The target is an acyltransferase from Bacteroidota, possibly a single domain of it, with this sequence: MGIFKKLYLLIFLPLNLLKLRLFRVKHGKVTIFGPLLIINRGHMVLGDRARINSGKYKNPIGGDTRSSIMVKNNASLVIGTNLRMSNSAIYCAQAITFGNNVMIGGSCKIWDSDFHPIDPDVRLATPNEGYKTAPIHIADNVFIGGASIILKGTTIGENSVIGAGSVVSGTIPPNEIWGGNPARFIKKLK

We start from a minibinder of 94 residues: GFDFDDDDDDDFDDVISYLKSLYESLKDEADDPDNSFLKEMLKMLEKLIKILQAMKSGKDDEEYEKNFEAFDNLIDDFADFFDKFLDEEDDDRR

In silico complex, binder last:
């Protein structure tokens, strides 16, 4: 591995940790490779042993994009232990919780907000007001396949698997595999 | 477990010490004219160290906020610098 690749992989480690502290993120011992985009204006907890890959070299499926985390004012993002996430985005405008041992494949997007009103008359008049949010809950040991979108109000039960390229809303029971757009039941794990 | 340490100057000292150690480890290689990117990287590293030192010593909320913005912008510049260099390296291999 060339010296510049090693520098890229190593130099952001301490800088990312300092950014977490400066944004008042409560965190355990975590490892964040590459340049993390993060803004925390609310409450954020990142549990022990989290591993986040951002930018180049650590996830070839992620397309070299930077991982991003946005926590809005008065919002709450709580992540348990042992998170693995690559080149993915989390936008938290209300509340998002992850249990322990959650794996998020490359290029996933998770948002608990509509960003804009669905009603066309409201959207034309006040495009950045009057939109809905709903909390997301992802339980322990969930695996979210790459290139998936998790929409507002989603609950995913423990141990469940989301197939790659899925668009997920609603409630997914524990111990099941779901996939597609919209995501639907595929099979039970047990 | 979470890290329950309050904000303190030891975090700035630890990061500053790490960056200074990295600077010293690369200084001799950056004197090679074939390593012009290392020279530019070390200049950015010096700026980063200076910003972190200013943030550590500052007590004015307005100056701290200005330095924090400068720190965040410089990290983005660092990332863009690496991305540009690594893209050029890949093109040269073709």
């Amino acid at each position: 591995m060339g010296i510049f690749k090693k520098l890229y992989l190593l130099i952001f480690l301490p800088l990312n940790l300092l950014k977490l502290r400066l944004f008042r993120v409560k965190h355990g011992k975590v490892t964040i490779f590459g340049p993390l985009l993060i803004i925390n204006r609310g409450h954020m907890v990142l549990g022990d042993r989290a591993r986040i890959n951002s930018g180049k070299y650590k996830n070839p499926i992620g397309g070299d994009t930077r991982s991003s985390i946005m926590v809005k004012n008065n919002a709450s993002l709580v992540i348990g232990t042992n998170l693995r996430m690559s080149n993915s985005a989390i936008y938290c405008a209300q509340a998002i919780t992850f249990g322990n041992n959650v794996m998020i494949g490359g290029s996933c997007k998770i948002w608990d907000s509509d960003f804009h009103p669905i009603d066309p008359d409201v959207r034309l008049a006040t495009p950045n007001e009057g939109y809905k949010t709903a909390p997301i809950h992802i339980a322990d040991n969930v695996f979210i396949g790459g290139a998936s979108i998790i929409l507002k109000g989603t609950t995913i039960g423990e141990n469940s698997v989301i197939g790659a390229g899925s668009v997920v809303s609603g409630t997914i029971p524990p111990n099941e595999i779901w996939g597609g757009n919209p995501a639907r039941f595929i099979k039970k794990l047990k | 477990g979470f890290d329950f340490d309050d904000d303190d100057d030891d975090d700035f000292d630890d990061v500053i010490s790490y960056l200074k150690s990295l600077y010293e480890s690369l200084k001799d290689e950056a004197d090679d004219p074939d390593n012009s990117f290392l020279k530019e990287m070390l200049k950015m590293l010096e700026k980063l160290i200076k910003i972190l030192q200013a943030m550590k010593s500052g007590k004015d909320d307005e100056e701290y906020e200005k330095n924090f913005e400068a720190f965040d912008n410089l990290i983005d510049d660092f990332a863009d610098f690496f991305d540009k260099f690594l893209d050029e390296e890949d093109d040269d291999r073709r």

Every structure and every verdict on binding here comes from computation, and none has been measured.

Our first design is D72Q+L86I. In the binder's third helix, D72 forms a salt bridge with the target's K19, and in the loop beyond it, L86 rests against the target's Y8, K56 and Y57. The design is predicted to bind more tightly, so it becomes the parent, the sequence we build on. Q72 trades the salt bridge for contact with the target's F23, while I86 stays with Y8 and Y57. That salt bridge seems dispensable, though we can't say which mutation helps.

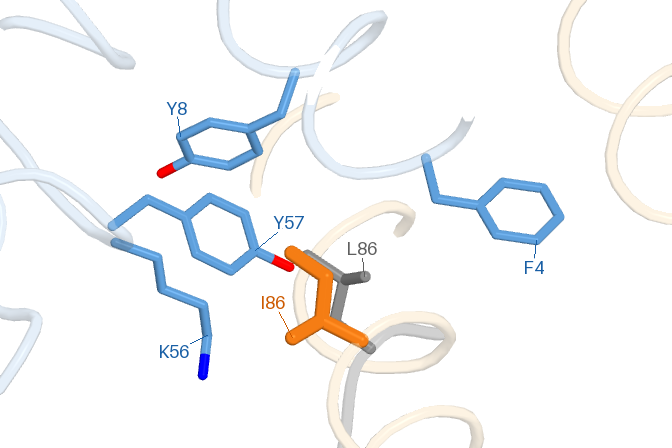
L86I beside the target's F4, Y8, K56 and Y57, with the old side chain gray, the new one orange and target residues blue. Each close-up shows one of several predicted models, with close polar atoms joined by dashes; the text counts only contacts that most of the models share.

Now take F37L+A79G+F82Q. The binder's F37, in the second helix, touches the target's F4. In the third helix, A79 meets the target's P35, and F82 lies among its L7, Y8, I11 and F12. Predicted binding is far weaker, and the parent stays. The binder can't be placed reliably, so we have no new contacts to read. Putting a polar amide in that greasy patch is a plausible cause, and glycine may also loosen the helix.

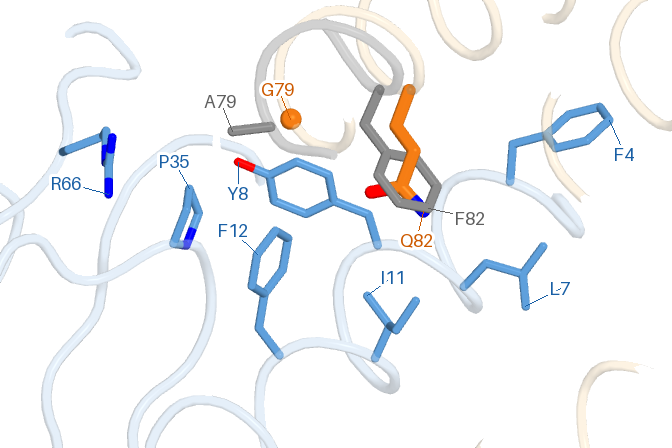
F82Q and A79G with the target's F4, L7, Y8, I11, F12, P35 and R66.

Next comes N35S+I75E. N35 is in a binder loop with no lasting hold on the target, while I75, in the third helix, touches the target's F12 and L15. Predicted binding is about the same, and we keep neither mutation. S35 stays out of the interface. E75 lies against the target's F12 and P35 and forms salt bridges with K19 and R66. Elsewhere the binder's M41 loses the target's L7, so gains and losses may cancel.

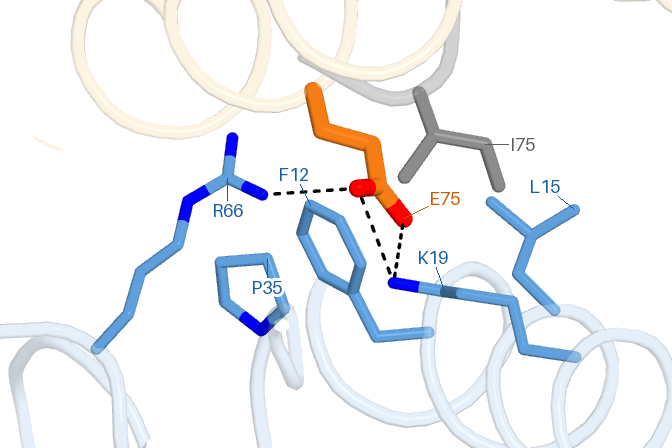
I75E among the target's F12, L15, K19, P35 and R66.

D11A+L22I+A79D changes both ends of the binder. In the first helix, D11 pairs with the target's R21, and L22 just grazes the target's L7. A79 still sits against P35. This one is predicted to bind more tightly and becomes the parent.

The binder settles a little differently. A11 and I22 make only light contact, but D79 hydrogen-bonds to the target's Y8, makes a backbone hydrogen bond with K56, and forms salt bridges with K56 and R66. The binder's D8 now pairs with the target's R21 and R24. An acid beside basic residues is an appealing explanation, although no mutation here is tested alone.

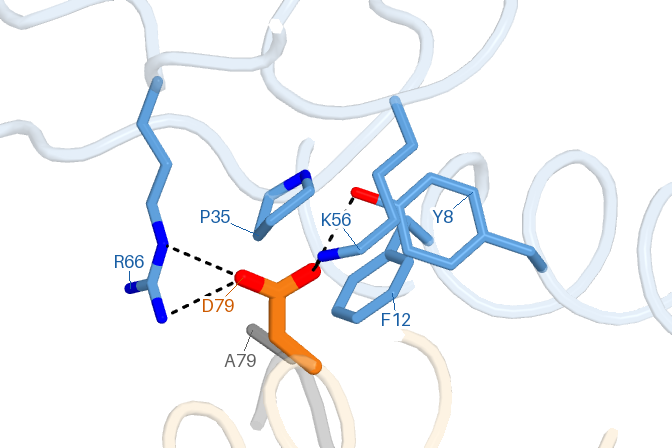
A79D with the target's Y8, F12, P35, K56 and R66.

What about A11R by itself? The binder's alanine only brushes the target's L18 and R21. With arginine, the design is predicted to bind much more weakly, and we drop it. No dependable complex emerges. Aspartate and alanine have both been accommodated here, so the likely trouble is a long, positive side chain facing the target's own arginine.

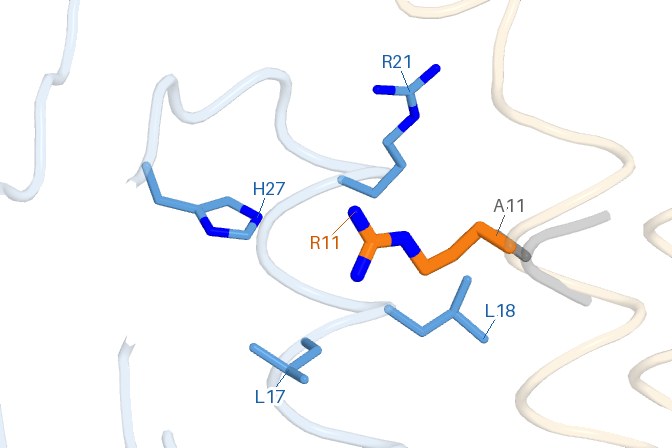
A11R near the target's L17, L18, R21 and H27.

In S57G+I75E, the serine is in the binder's second helix, with no consistent target contact, and I75 now touches the target's F12. Predicted binding is essentially unchanged, so the parent stands. G57 stays clear of the target, while E75 keeps F12 and again pairs with K19 and R66. New salt bridges need not bring a net gain, perhaps because charged groups must give up water to form them.

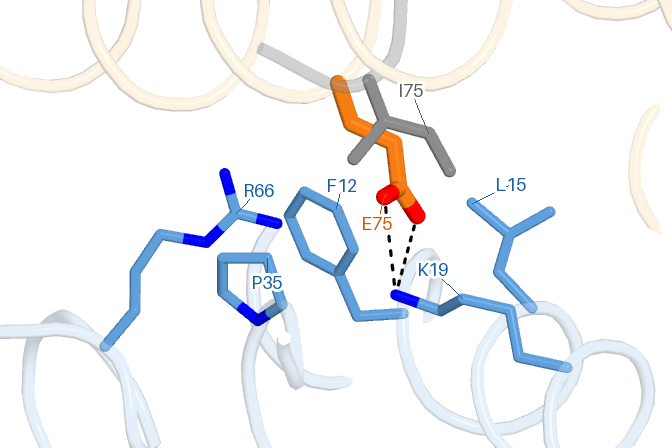
I75E with the target's F12, L15, K19, P35 and R66.

Consider Y18I+D83E. From the binder's first helix, Y18 hydrogen-bonds to the backbone of the target's L10 and leans on P14. In the third helix, D83 pairs with the target's K56. The pair is predicted to bind far more weakly and is set aside. E83 preserves its salt bridge, and I18 still touches P14, but isoleucine has no hydroxyl to offer L10. That makes the tyrosine our main suspect, though the binder's D79 also loses its bonds to K56.

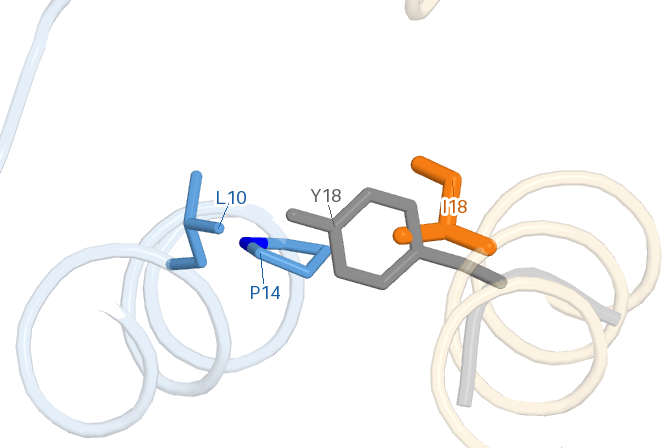
Y18I beside the target's L10 and P14.

Then we have M41E+I75F. M41, in the binder's second helix, lies against the target's L7, and I75 against its F12. Predicted affinity falls sharply, and the parent remains. The prediction finds no trustworthy arrangement. A charge next to leucine could be costly, and a rigid ring may crowd position 75, but we can't separate the two.

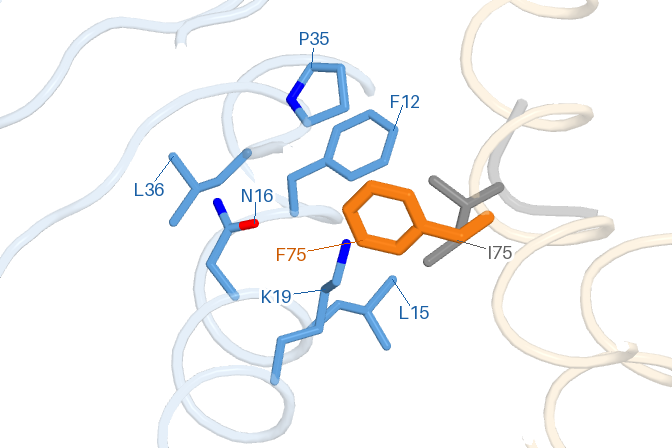
I75F with the target's F12, L15, N16, K19, P35 and L36.

F85Q is a single mutation late in the binder's third helix, where the phenylalanine meets the target's F4. It is predicted to bind much more weakly, so we leave it behind. Q85 still reaches F4, while the binder's L38 loses it. So a contact can survive and be worth less: an amide is probably a poor substitute for a ring against this aromatic residue.

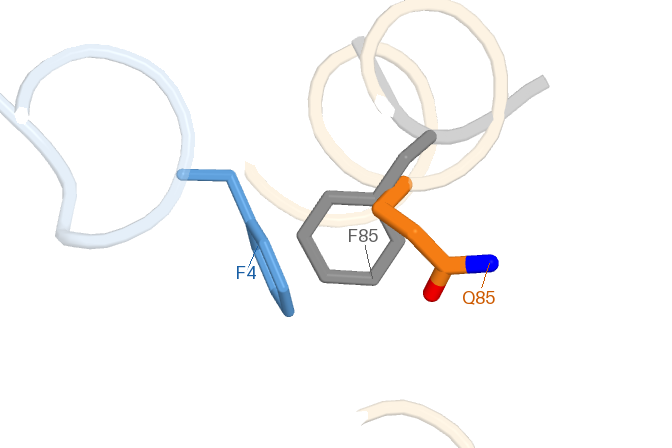
F85Q next to the target's F4.

D7W+F12L changes the binder's first helix. D7 makes glancing contact with the target's R21, and the binder's F12 covers the target's L18 and L22. The design is predicted to bind far more weakly and isn't kept. We get no reliable placement. Leucine may cover the target's leucines less well, or tryptophan may fit badly near R21.

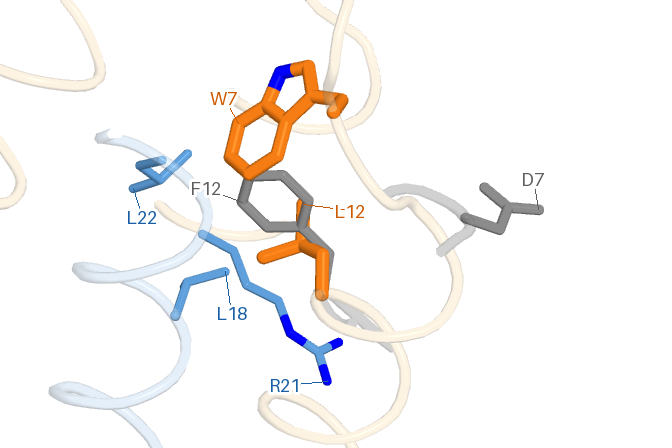
F12L and D7W with the target's L18, R21 and L22.

Now D76A, in the binder's third helix, where the aspartate forms a salt bridge with the target's R66. The mutant is predicted to bind more tightly, and it is our new parent. A76 makes a backbone hydrogen bond with R66, and the binder's D80 takes up the salt bridge. The binder's Q72 also gains a hydrogen bond to the target's K19. Perhaps this stretch had more acids than it needed, and alanine, which favors helices, lets the neighbors sit better.

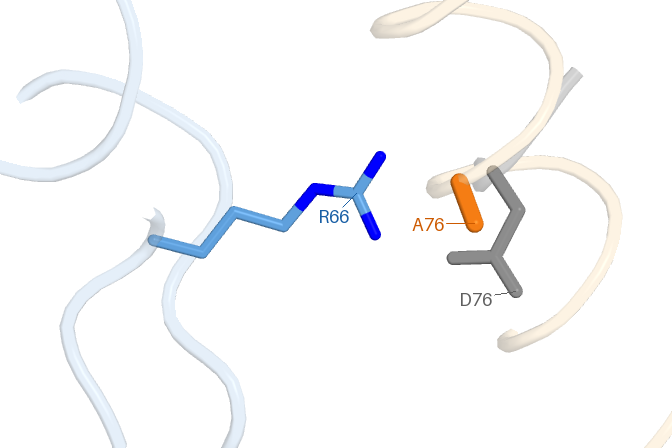
D76A beside the target's R66.

That brings us to V15F+Q72M+F78R. V15, in the binder's first helix, touches the target's P14 and L18. Q72 has its hydrogen bond to K19, and F78, in the third helix, rests on the target's I11 and F12. Here predicted binding is much weaker, and the parent holds. No convincing complex forms in the model. Added bulk at 15, a lost hydrogen bond at 72 and a charge against nonpolar residues at 78 could each contribute.

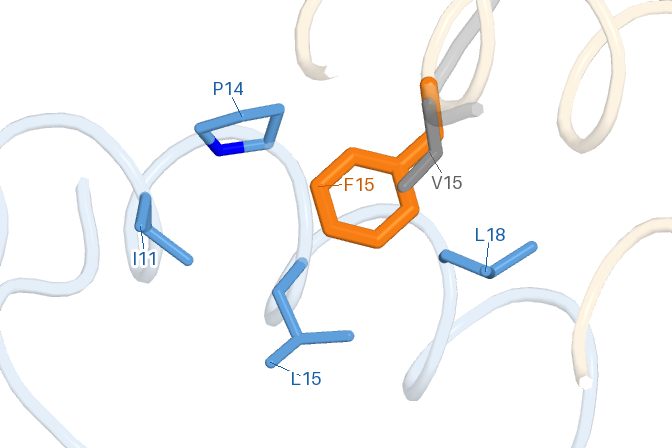
V15F with the target's I11, P14, L15 and L18.

A11D+F78M restores the binder's original aspartate, where alanine skims the target's L18 and R21, and replaces the ring lying on the target's I11 and F12. The result is predicted to bind far more weakly, and we discard it. Again the binder's position is uncertain. Earlier parents carried D11, so suspicion leans toward losing F78, although the binder has moved since then.

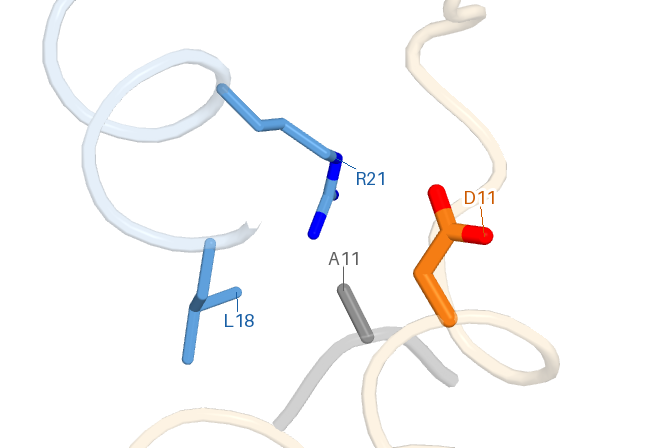
A11D near the target's L18 and R21.

Try D8M on its own. This aspartate, in the binder's first helix, forms salt bridges with the target's R21 and R24. Methionine brings a large drop in predicted affinity, so D8 stays. M8 lies along the target's R21 and L22 but can't pair with a charge, and the binder's hydrogen bonds to K19 and R66 disappear too. These arginines appear to want an acid more than extra nonpolar contact.

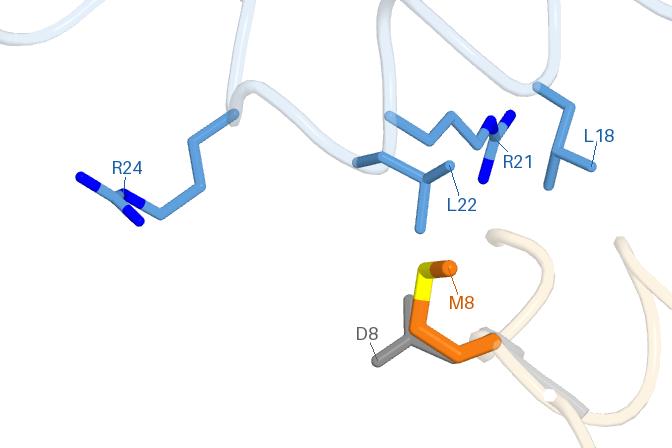
D8M with the target's L18, R21, L22 and R24.

F37E+F68E+F78M replaces three binder phenylalanines. F37 touches the target's F4, F68 in the third helix touches its F23, and F78 touches its I11 and F12. This design is predicted to bind much more weakly and goes no further. E37 stays beside F4, E68 hardly reaches F23, and M78 holds I11 but lets go of F12. Acids probably suit these aromatic partners poorly, and every design that replaces F78 has suffered, though always with other mutations present.

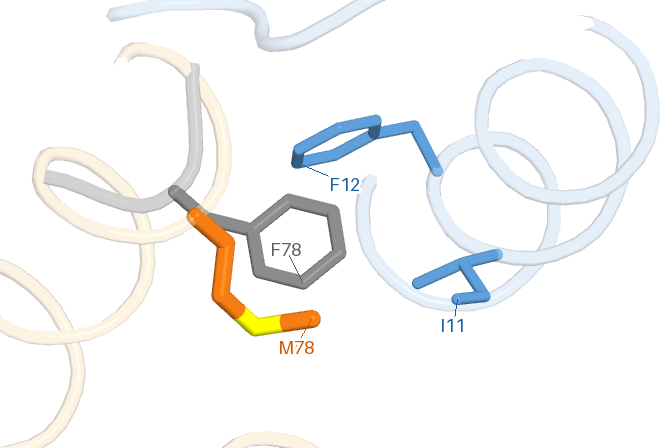
F78M beside the target's I11 and F12.

With F82D, we change a binder ring that in this parent contacts the target's F4, Y8 and K56. The mutant is predicted to bind far more weakly, and we keep the phenylalanine. The model can't settle on a bound position. Even with a lysine nearby, this site seems to need a large nonpolar side chain, which also fits the earlier design containing F82Q.

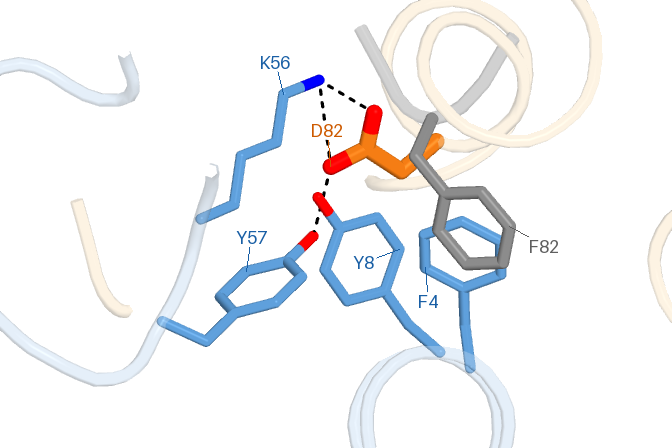
F82D among the target's F4, Y8, K56 and Y57.

F12L+I75V trims two binder side chains. The binder's F12 spans the target's L18 and L22, and I75 touches the target's F12. Predicted binding weakens greatly, leaving the parent in place. V75 keeps its contact, but L12 reaches only L18. Both designs containing F12L fare badly, which suggests the larger ring matters, though neither isolates it.

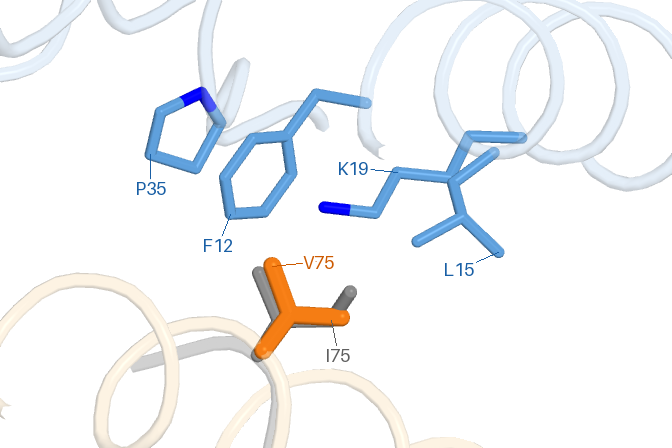
I75V with the target's F12, L15, K19 and P35.

Now look at D3H+I75E. D3, in the binder's opening loop, only brushes the target's R24, and I75 rests on the target's F12. The combination is predicted to bind more tightly, and we carry it forward.

H3 has no regular partner, while E75 lies against the target's F12 and P35 and pairs with K19. The binder repositions, bringing its F2 onto the target's F23 and its D8 against L22, with a backbone hydrogen bond between its D7 and the target's R21. Designs with I75E made little difference twice before, so the gain may depend on D3H, on the D76A now present, or on the new position. The contacts don't decide it.

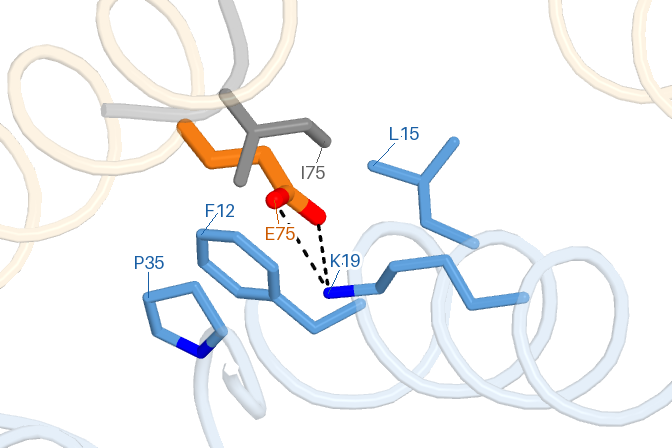
I75E beside the target's F12, L15, K19 and P35.

This is the best design overall, carrying D3H+D11A+L22I+D72Q+I75E+D76A+A79D+L86I. It is predicted to bind far more tightly than the start, with a confidently modelled interface. Here is its sequence: GFHFDDDDDDAFDDVISYLKSIYESLKDEADDPDNSFLKEMLKMLEKLIKILQAMKSGKDDEEYEKNFEAFQNLEADFDDFFDKFIDEEDDDRR

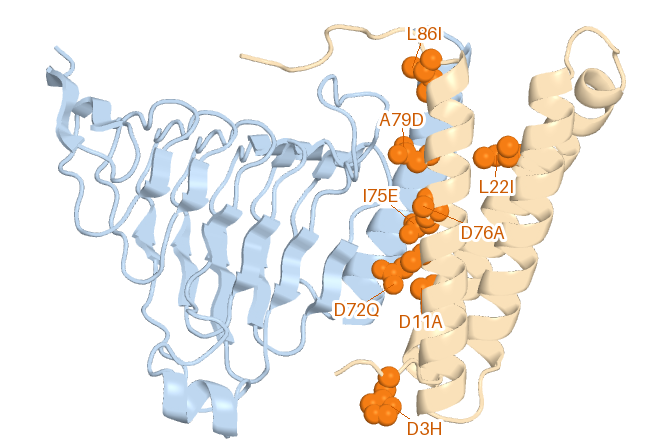
The whole final complex, with the target pale blue, the binder pale orange and side chains that differ from the start as orange spheres.

So what does this target want? The predictions favor broad nonpolar cover over its helical surface from F4 to F23, much of it aromatic. The clearest cases are the binder's F82, against the target's L7, Y8 and I11, and F85, against its F4. Designs with several mutations also support keeping the binder's F12, F37, F68 and F78, along with V15, M41 and the Y18 that hydrogen-bonds to the target's L10 backbone.

Around that surface, the predictions favor acids in particular places. The binder's D8 faces the target's R21 and R24. With less direct evidence, D79 suits the target's Y8 and K56, and E75 suits its K19. More acid isn't always better, since alanine is preferred at binder position 76. What the predictions disfavor is arginine at binder position 11, losing the charge at 8, and smaller or polar replacements for the interface rings, even when the replacement still touches the target.